Engineer: The target is a DUF1311 domain-containing protein from an unclassified Novosphingobium, possibly just one domain of it.

Target sequence: MAASAQFYLDQAAICEKAASVALLDNQRETLMRSHAAWMALANRELKIQAERIKRDHERIQAQQKEPTHV

Starting nanobody, numbered sequentially along the chain: QVQLQESGGGLVQAGGSLRLSCAASGRAFSYFSFGWFRQAPGKEREFVATVGANGGSTVYADFVKGRFTLSRDNAKNMVYLQMNSLKPEDTAVYYCGAVPVVDPADYEEVYYYWGQGTQVTVSS

Computed backbone of the complex, before any changes:
Amino acid sequence: MAASAQFYLDQAAICEKAASVALLDNQRETLMRSHAAWMALANRELKIQAERIKRDHERIQAQQKEPTHV
Amino acid sequence: QVQLQESGGGLVQAGGSLRLSCAASGRAFSYFSFGWFRQAPGKEREFVATVGANGGSTVYADFVKGRFTLSRDNAKNMVYLQMNSLKPEDTAVYYCGAVPVVDPADYEEVYYYWGQGTQVTVSS
Repeated sequence: MAASAQFYLDQAAICEKAASVALLDNQRETLMRSHAAWMALANRELKIQAERIKRDHERIQAQQKEPTHV
Repeated sequence: QVQLQESGGGLVQAGGSLRLSCAASGRAFSYFSFGWFRQAPGKEREFVATVGANGGSTVYADFVKGRFTLSRDNAKNMVYLQMNSLKPEDTAVYYCGAVPVVDPADYEEVYYYWGQGTQVTVSS
């Protein structure tokens, strides 16, 4: 789902920003672990979208090869 | 959130070389696959080259025929397209795209983030 992927990417960006200004090493490490978890969710959804896009292109190319005249 | 900025375009004579750069912001660079696409006036945007997130697996469009080399520098958050033996038909605006998917991707609809493009003009 594109909307869920955008949400995960937004959450990851929040974690990355917070980590960049964190004063404590353990807080920064926790935020970067959260960042990785959000990125993993986004990656899963975007991989599904990429597979769907590939199938759509294959379907369109198959339609373009079919005769449309008698 | 990733922001992309292309640079290195310009005017060059046929047979010449250019090196395009794509600067990416953010610490998430290593999660991303990157792609170069180009669009000539009056034509659709077409795939040029892509590099994957893990280990830099690369795929090139057939028209490249070894003339272009794509690389990435994870330490500098940079992606480079070295273009050699340039031809007038290489004239286009070149775009850098990014998506946090491990495998390289040659369809533009896969890419989530885009730069504004850099003009490459090859004179005959």

Analyst: All the structures and binding effects here are inferred by computation, not observed.

Engineer: Is the nanobody's Y112F variant a stronger binder?

Analyst: No, it's predicted to be weaker. In the starting design, Y112 in CDR3 lies against target Q6 and L9 and hydrogen-bonds to Q6. Phenylalanine keeps the ring but lacks the hydroxyl, so a polar tip may matter here. The variant has no reliable modelled pose to confirm that.

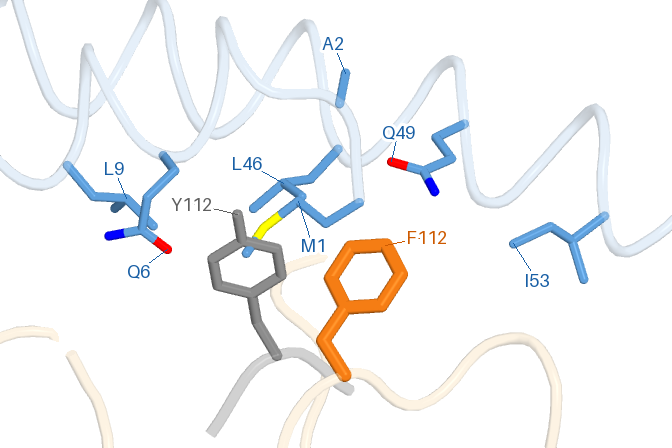
Y112F near target Q6 and L9, with the old side chain gray, the new one orange and target residues blue. The close-ups each come from a single predicted structure, whose polar contacts are dashed; the text counts only contacts that most of the models share.

Engineer: Could E109I give the binder a tighter hold on the target?

Analyst: No, the predicted hold is far looser. E109, also in CDR3, rests on target I53 and hydrogen-bonds to target H57. Isoleucine cannot make that bond, and it branches close to the backbone, which might strain the loop. With the variant's placement uncertain, both explanations are tentative.

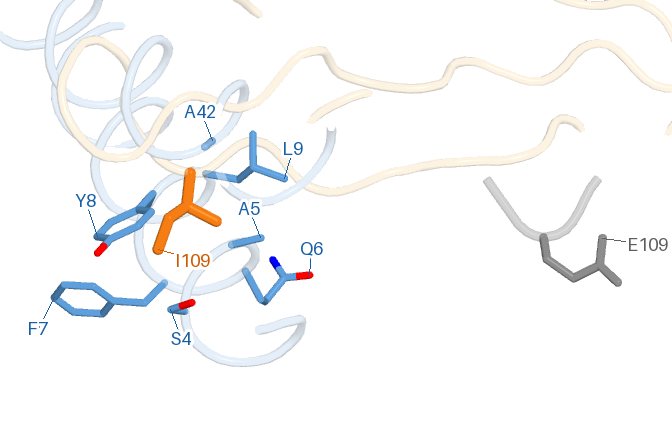
E109I laid onto the parent's pose, with target residues including Q6, F7 and L9.

Engineer: Say what P100V does to the interaction with the target.

Analyst: It's expected to loosen the interaction greatly. P100 in CDR3 sits against target M39 and L46, and its backbone hydrogen-bonds to target N43. Valine is similarly sized and nonpolar, yet yields no dependable pose. I infer that proline's ring, which restricts the backbone, helps shape the loop for this helix.

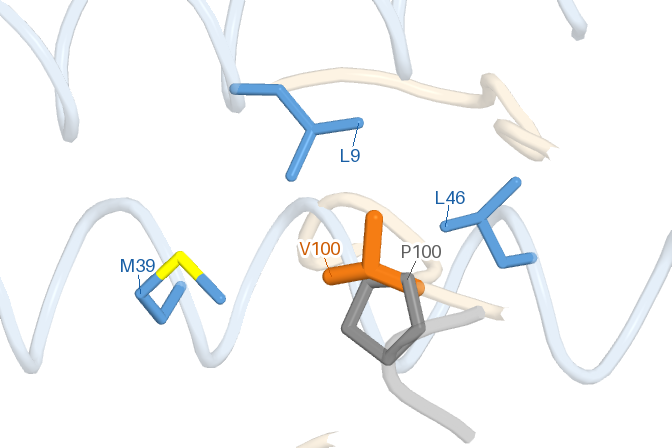
P100V laid onto the parent's pose, beside target L9, M39 and L46.

Engineer: Does V102D make a stronger binder?

Analyst: Yes, stronger in the prediction. V102 in CDR3 only grazes target N43, whereas aspartate hydrogen-bonds to it. A carboxylate is a natural partner for asparagine's amide, and that gain seems to outweigh the binder's P100 losing contact with target M39. V102D joins the parent sequence.

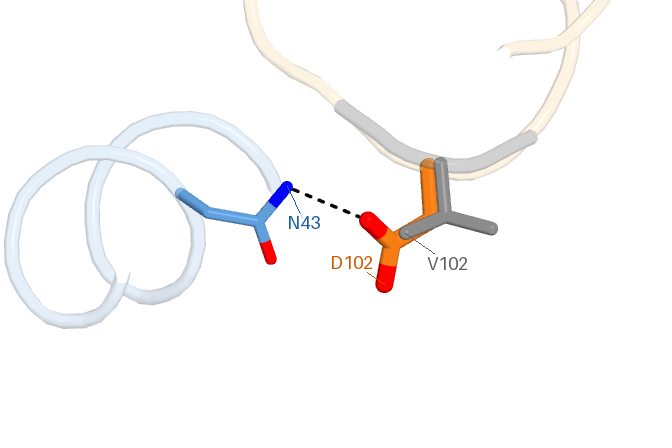
V102D next to target N43.

Engineer: Could V99T and A105V together tighten the hold?

Analyst: Yes, the computed hold is tighter, and both CDR3 mutations go into the parent sequence. Their own contacts explain little. T99 brushes target L46 just as valine does, and V105 lightly reaches target A50, where alanine has no consistent contact.

More changes elsewhere. The binder's framework residue Q1 gains a hydrogen bond to target H35, while Y31 and F32 in CDR1 settle against target A36 and M39, respectively. The binder gives up the hydrogen bonds from P100 to target N43 and from E109 to target H57, along with V110's packing on target I53. The nanobody may be seating itself differently, but neither mutation can take the credit alone.

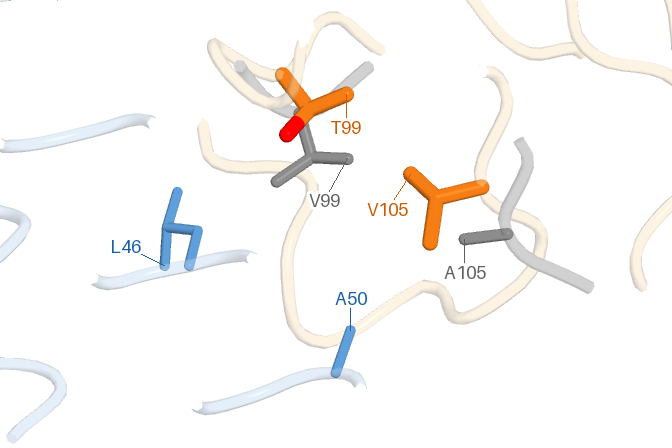
V99T and A105V with target L46 and A50.

Engineer: What does Y112R do to the interaction?

Analyst: Nothing notable; the interaction is predicted to hold. In this parent, Y112 contacts target Q6, L9 and L46 and hydrogen-bonds to the backbone of target A2. Arginine keeps the two leucines and bonds to target Q49 instead. Like tyrosine, and unlike phenylalanine, it combines a body that can pack with a polar end, which may be what this site needs. The parent keeps Y112.

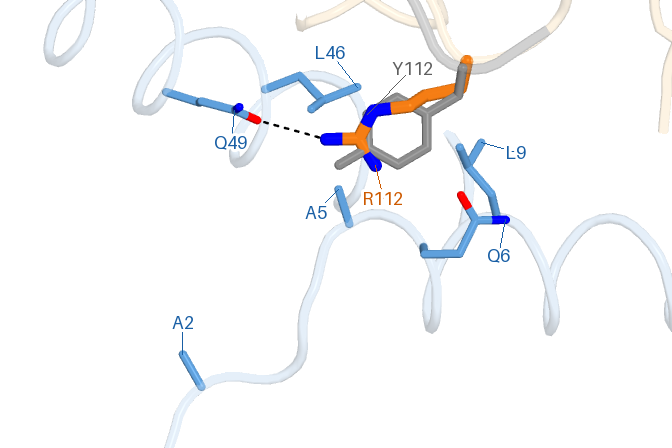
Y112R among target A2, Q6, L9, L46 and Q49.

Engineer: Is the variant with P100F and D103Y a stronger binder?

Analyst: No, it's predicted to be far weaker, and it has no trustworthy pose. In the parent, P100 nestles against target L9, A42 and L46, while D103 in CDR3 forms a salt bridge with target K47. Phenylalanine replaces the compact, rigid ring, and tyrosine removes the negative charge. Either could be responsible, so both parent residues stay.

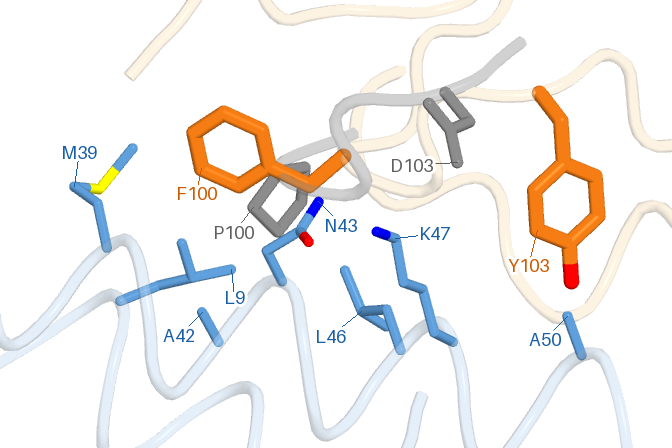
P100F and D103Y with target residues including L9, A42, L46 and K47.

Engineer: Could P100L on its own give a tighter hold?

Analyst: No, the expected hold is much looser. Leucine should suit the nonpolar patch that proline occupies at target L9, A42 and L46, but the variant cannot be placed with confidence. As with valine, being hydrophobic appears insufficient without proline's shape and backbone constraint.

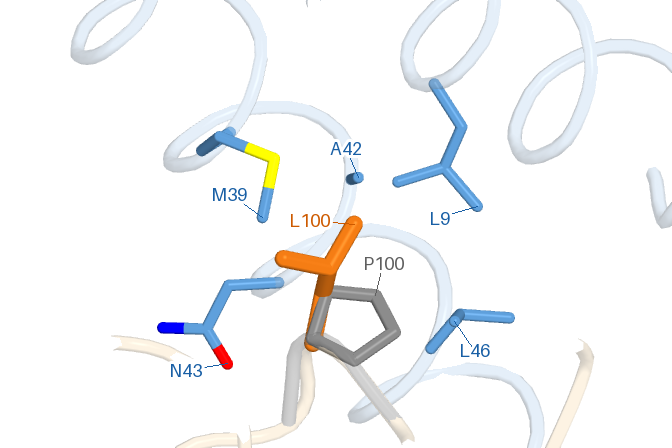
P100L laid onto the parent's pose, near target L9, A42 and L46.

Engineer: Say what Y107T does to the interaction.

Analyst: It tightens the modelled interaction. Y107 in CDR3 lies across target A50, I53 and K54, and threonine keeps A50 and I53 while letting go of K54. No new contact accounts for the gain. Perhaps a compact side chain fits against this helix more easily than a bulky ring. Y107T is carried into the parent sequence.

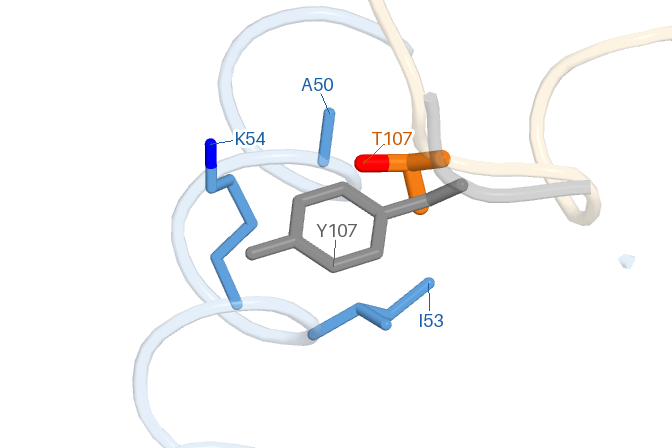
Y107T beside target A50, I53 and K54.

Engineer: Do V101W and D106Y together make a stronger binder?

Analyst: No, the prediction is a far weaker one, with no reliable pose. In the parent's CDR3, V101 fits against target L46 and K47, and D106 forms a salt bridge with target K54. Tryptophan may crowd the first site, and tyrosine cannot pair charges at the second. This design doesn't separate those effects.

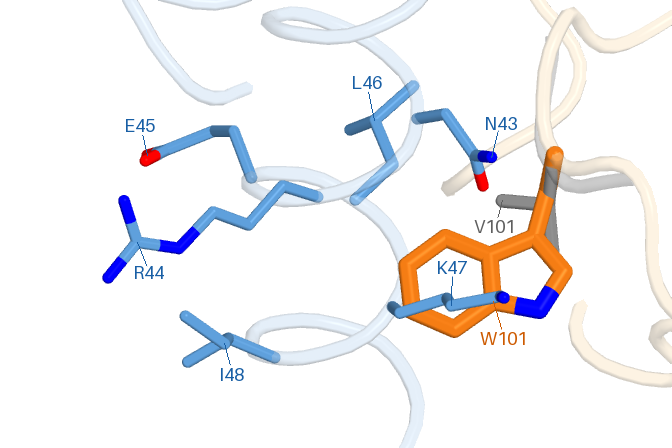
V101W laid onto the parent's pose, with target residues including N43, L46 and K47.

Engineer: Could G26Y give the binder a tighter hold?

Analyst: No, the predicted hold stays similar. G26 in CDR1 hardly meets target E16, whereas tyrosine lies against it and hydrogen-bonds to target H35. The binder's Y112 also picks up target A5, and its R27 no longer sits near the like charge of target R28. However, the binder loses the hydrogen bonds from Q1 to target H35 and from R27's backbone to target E16. The gains and losses seem to cancel, and the parent keeps glycine.

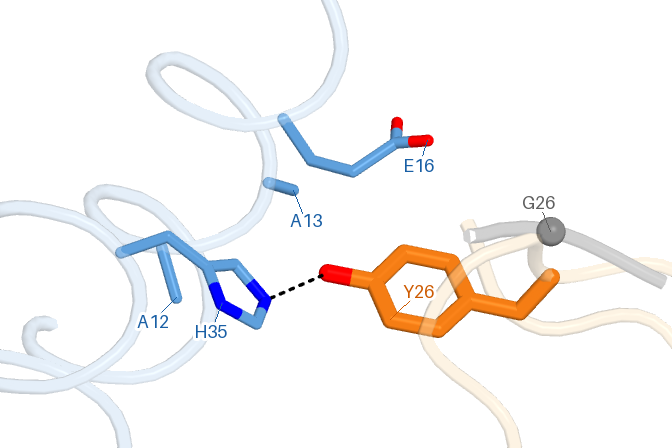
G26Y with target A12, A13, E16 and H35.

Engineer: What do E109T and Y113R do to the interaction?

Analyst: They loosen it greatly in the prediction. E109's packing on target I53 dwindles to threonine's faint touches on target I53 and M1. Y113 in CDR3 skims target L9, while arginine there finds no lasting partner. The binder also loses Q1's bond to target H35, D102's packing on target N43 and Y112's packing on target Q6.

Either mutation could contribute, though this again puts an uncharged, branched residue at 109. Since this parent already lacks the bond to target H57, any benefit of glutamate here would have to come from something else, perhaps its length or charge.

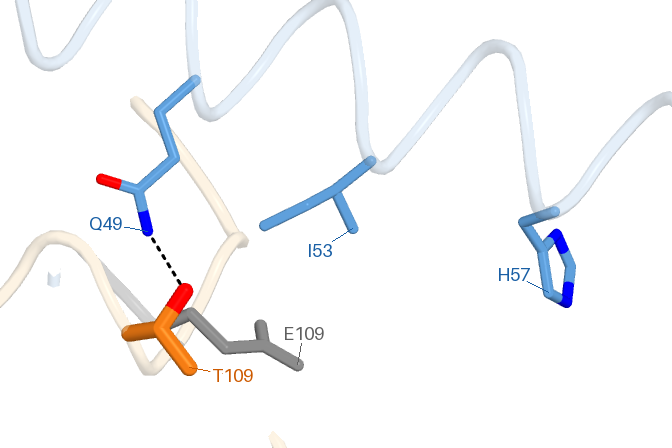
E109T near target Q49, I53 and H57.

Engineer: Is the V101G variant a stronger binder?

Analyst: No, it's computed to be far weaker. Glycine gives up valine's packing on target L46 and K47 and only brushes target N43. Binder V110 gains contact with target Q49, but binder D102 loses its backbone hydrogen bond to target N43, and binder Q1 loses target A13 and H35. Valine probably both covers the helix surface and steadies the loop.

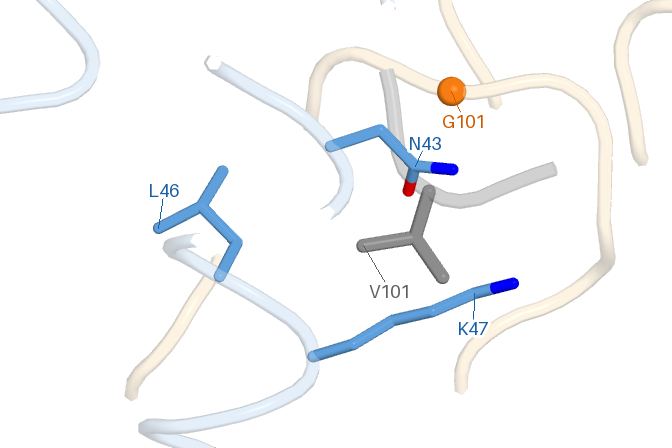
V101G beside target N43, L46 and K47.

Engineer: Could P100F with V101L tighten the hold?

Analyst: No, the expected hold is far looser, with no convincing pose. The parent's proline and valine together cover target L9, A42, L46 and K47. Both replacements are nonpolar but larger, so they may spoil a close fit. Because losing proline is costly by itself in other designs, this says little about leucine at 101.

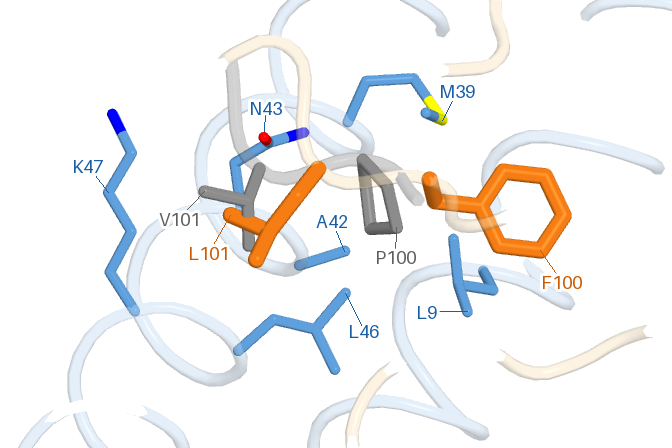
P100F and V101L with target residues including L9, A42, L46 and K47.

Engineer: Say what T107V does to the interaction.

Analyst: Very little; the predicted interaction holds. Valine keeps threonine's contacts with target A50 and I53 and adds target K54. The two side chains have nearly the same shape, which suggests that compactness matters more here than the hydroxyl. T107 stays in the parent sequence.

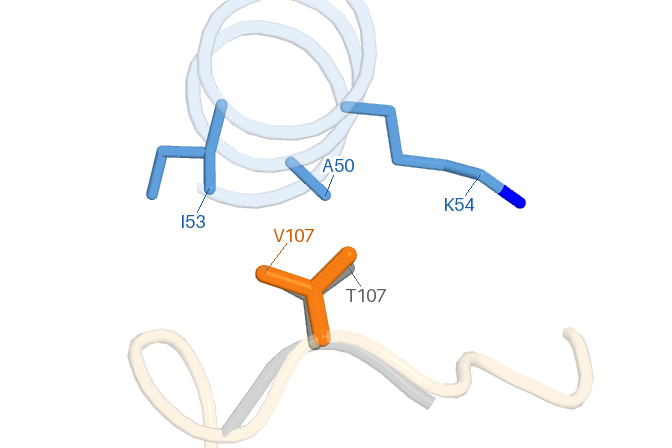
T107V beside target A50, I53 and K54.

Engineer: Is the design with Y31I and P100W a stronger binder?

Analyst: No, it's predicted to be much weaker. The binder's Y31 spreads over target H35, A36 and M39, whereas isoleucine just grazes M39. Tryptophan at 100 keeps target L9 and L46 but trades A42 for M39. Binder D103 gains packing on target K47, and binder R27 moves clear of target R28, but binder Q1 loses target A13 and H35. The reduced coverage by CDR1 and the missing proline are both plausible causes.

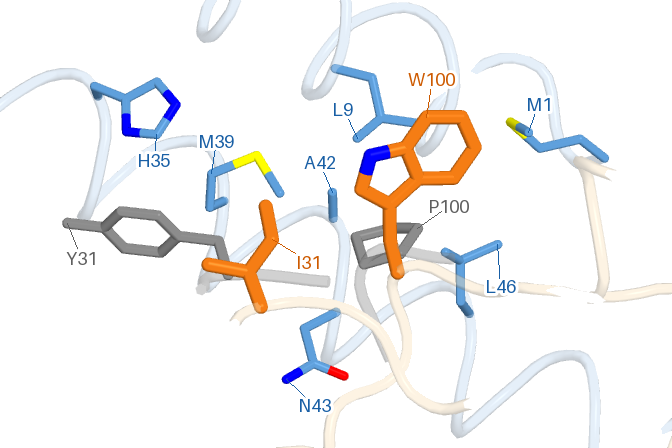
Y31I and P100W with target residues including L9, H35, M39, A42 and L46.

Engineer: Could Y31R and P100E give a tighter hold?

Analyst: No, the predicted hold is far looser, and no pose is dependable. These mutations put charges where tyrosine meets target H35, A36 and M39 and where proline meets target L9, A42 and L46. Charges are costly to bury against such largely nonpolar surfaces, though I can't divide the effect between the two.

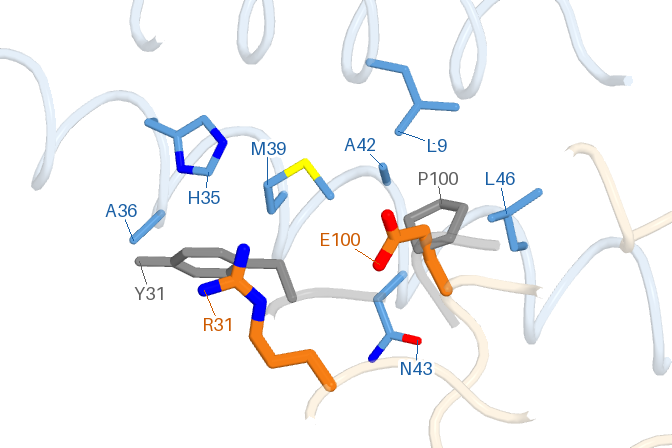
Y31R and P100E with target residues including L9, H35, A36, M39 and L46.

Engineer: Which design comes out best overall?

Analyst: The one carrying V99T, V102D, A105V and Y107T, all in CDR3. It's predicted to bind far better than the starting nanobody, with moderate confidence in the modelled interface.

Its sequence is: QVQLQESGGGLVQAGGSLRLSCAASGRAFSYFSFGWFRQAPGKEREFVATVGANGGSTVYADFVKGRFTLSRDNAKNMVYLQMNSLKPEDTAVYYCGATPVDDPVDTEEVYYYWGQGTQVTVSS

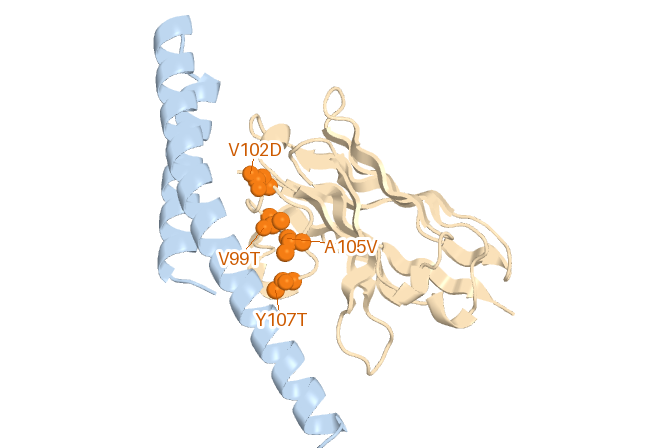
The whole final complex, with the target pale blue, the binder pale orange and the side chains that differ from the start as orange spheres.

Engineer: What does this target want from a binder?

Analyst: The predictions favor a compact nonpolar center, with the binder's P100 on target L9, A42 and L46 and its V101 on target L46 and K47. Beside that, they favor aspartate at binder position 102, which hydrogen-bonds to target N43 and, in the final model, forms a salt bridge with target K47. Binder D103 and D106 also pair with target K47 and K54, respectively, though neither is mutated alone.

Along target A50 and I53, the predictions prefer a small branched residue at binder 107, with V110 and E109 packing alongside. Binder 112 suits a long side chain with a polar tip that can lie on target L9 and L46. In CDR1, Y31 and F32 cover the area around target M39, although their individual importance is less certain. The binder's T99 and V105 are supported only as a pair.

The predictions argue against replacing P100, shrinking V101 to glycine, putting isoleucine at 109 or phenylalanine at 112. They also caution against combinations that exchange the lysine-facing aspartates for aromatic rings or put charges on the nonpolar patches.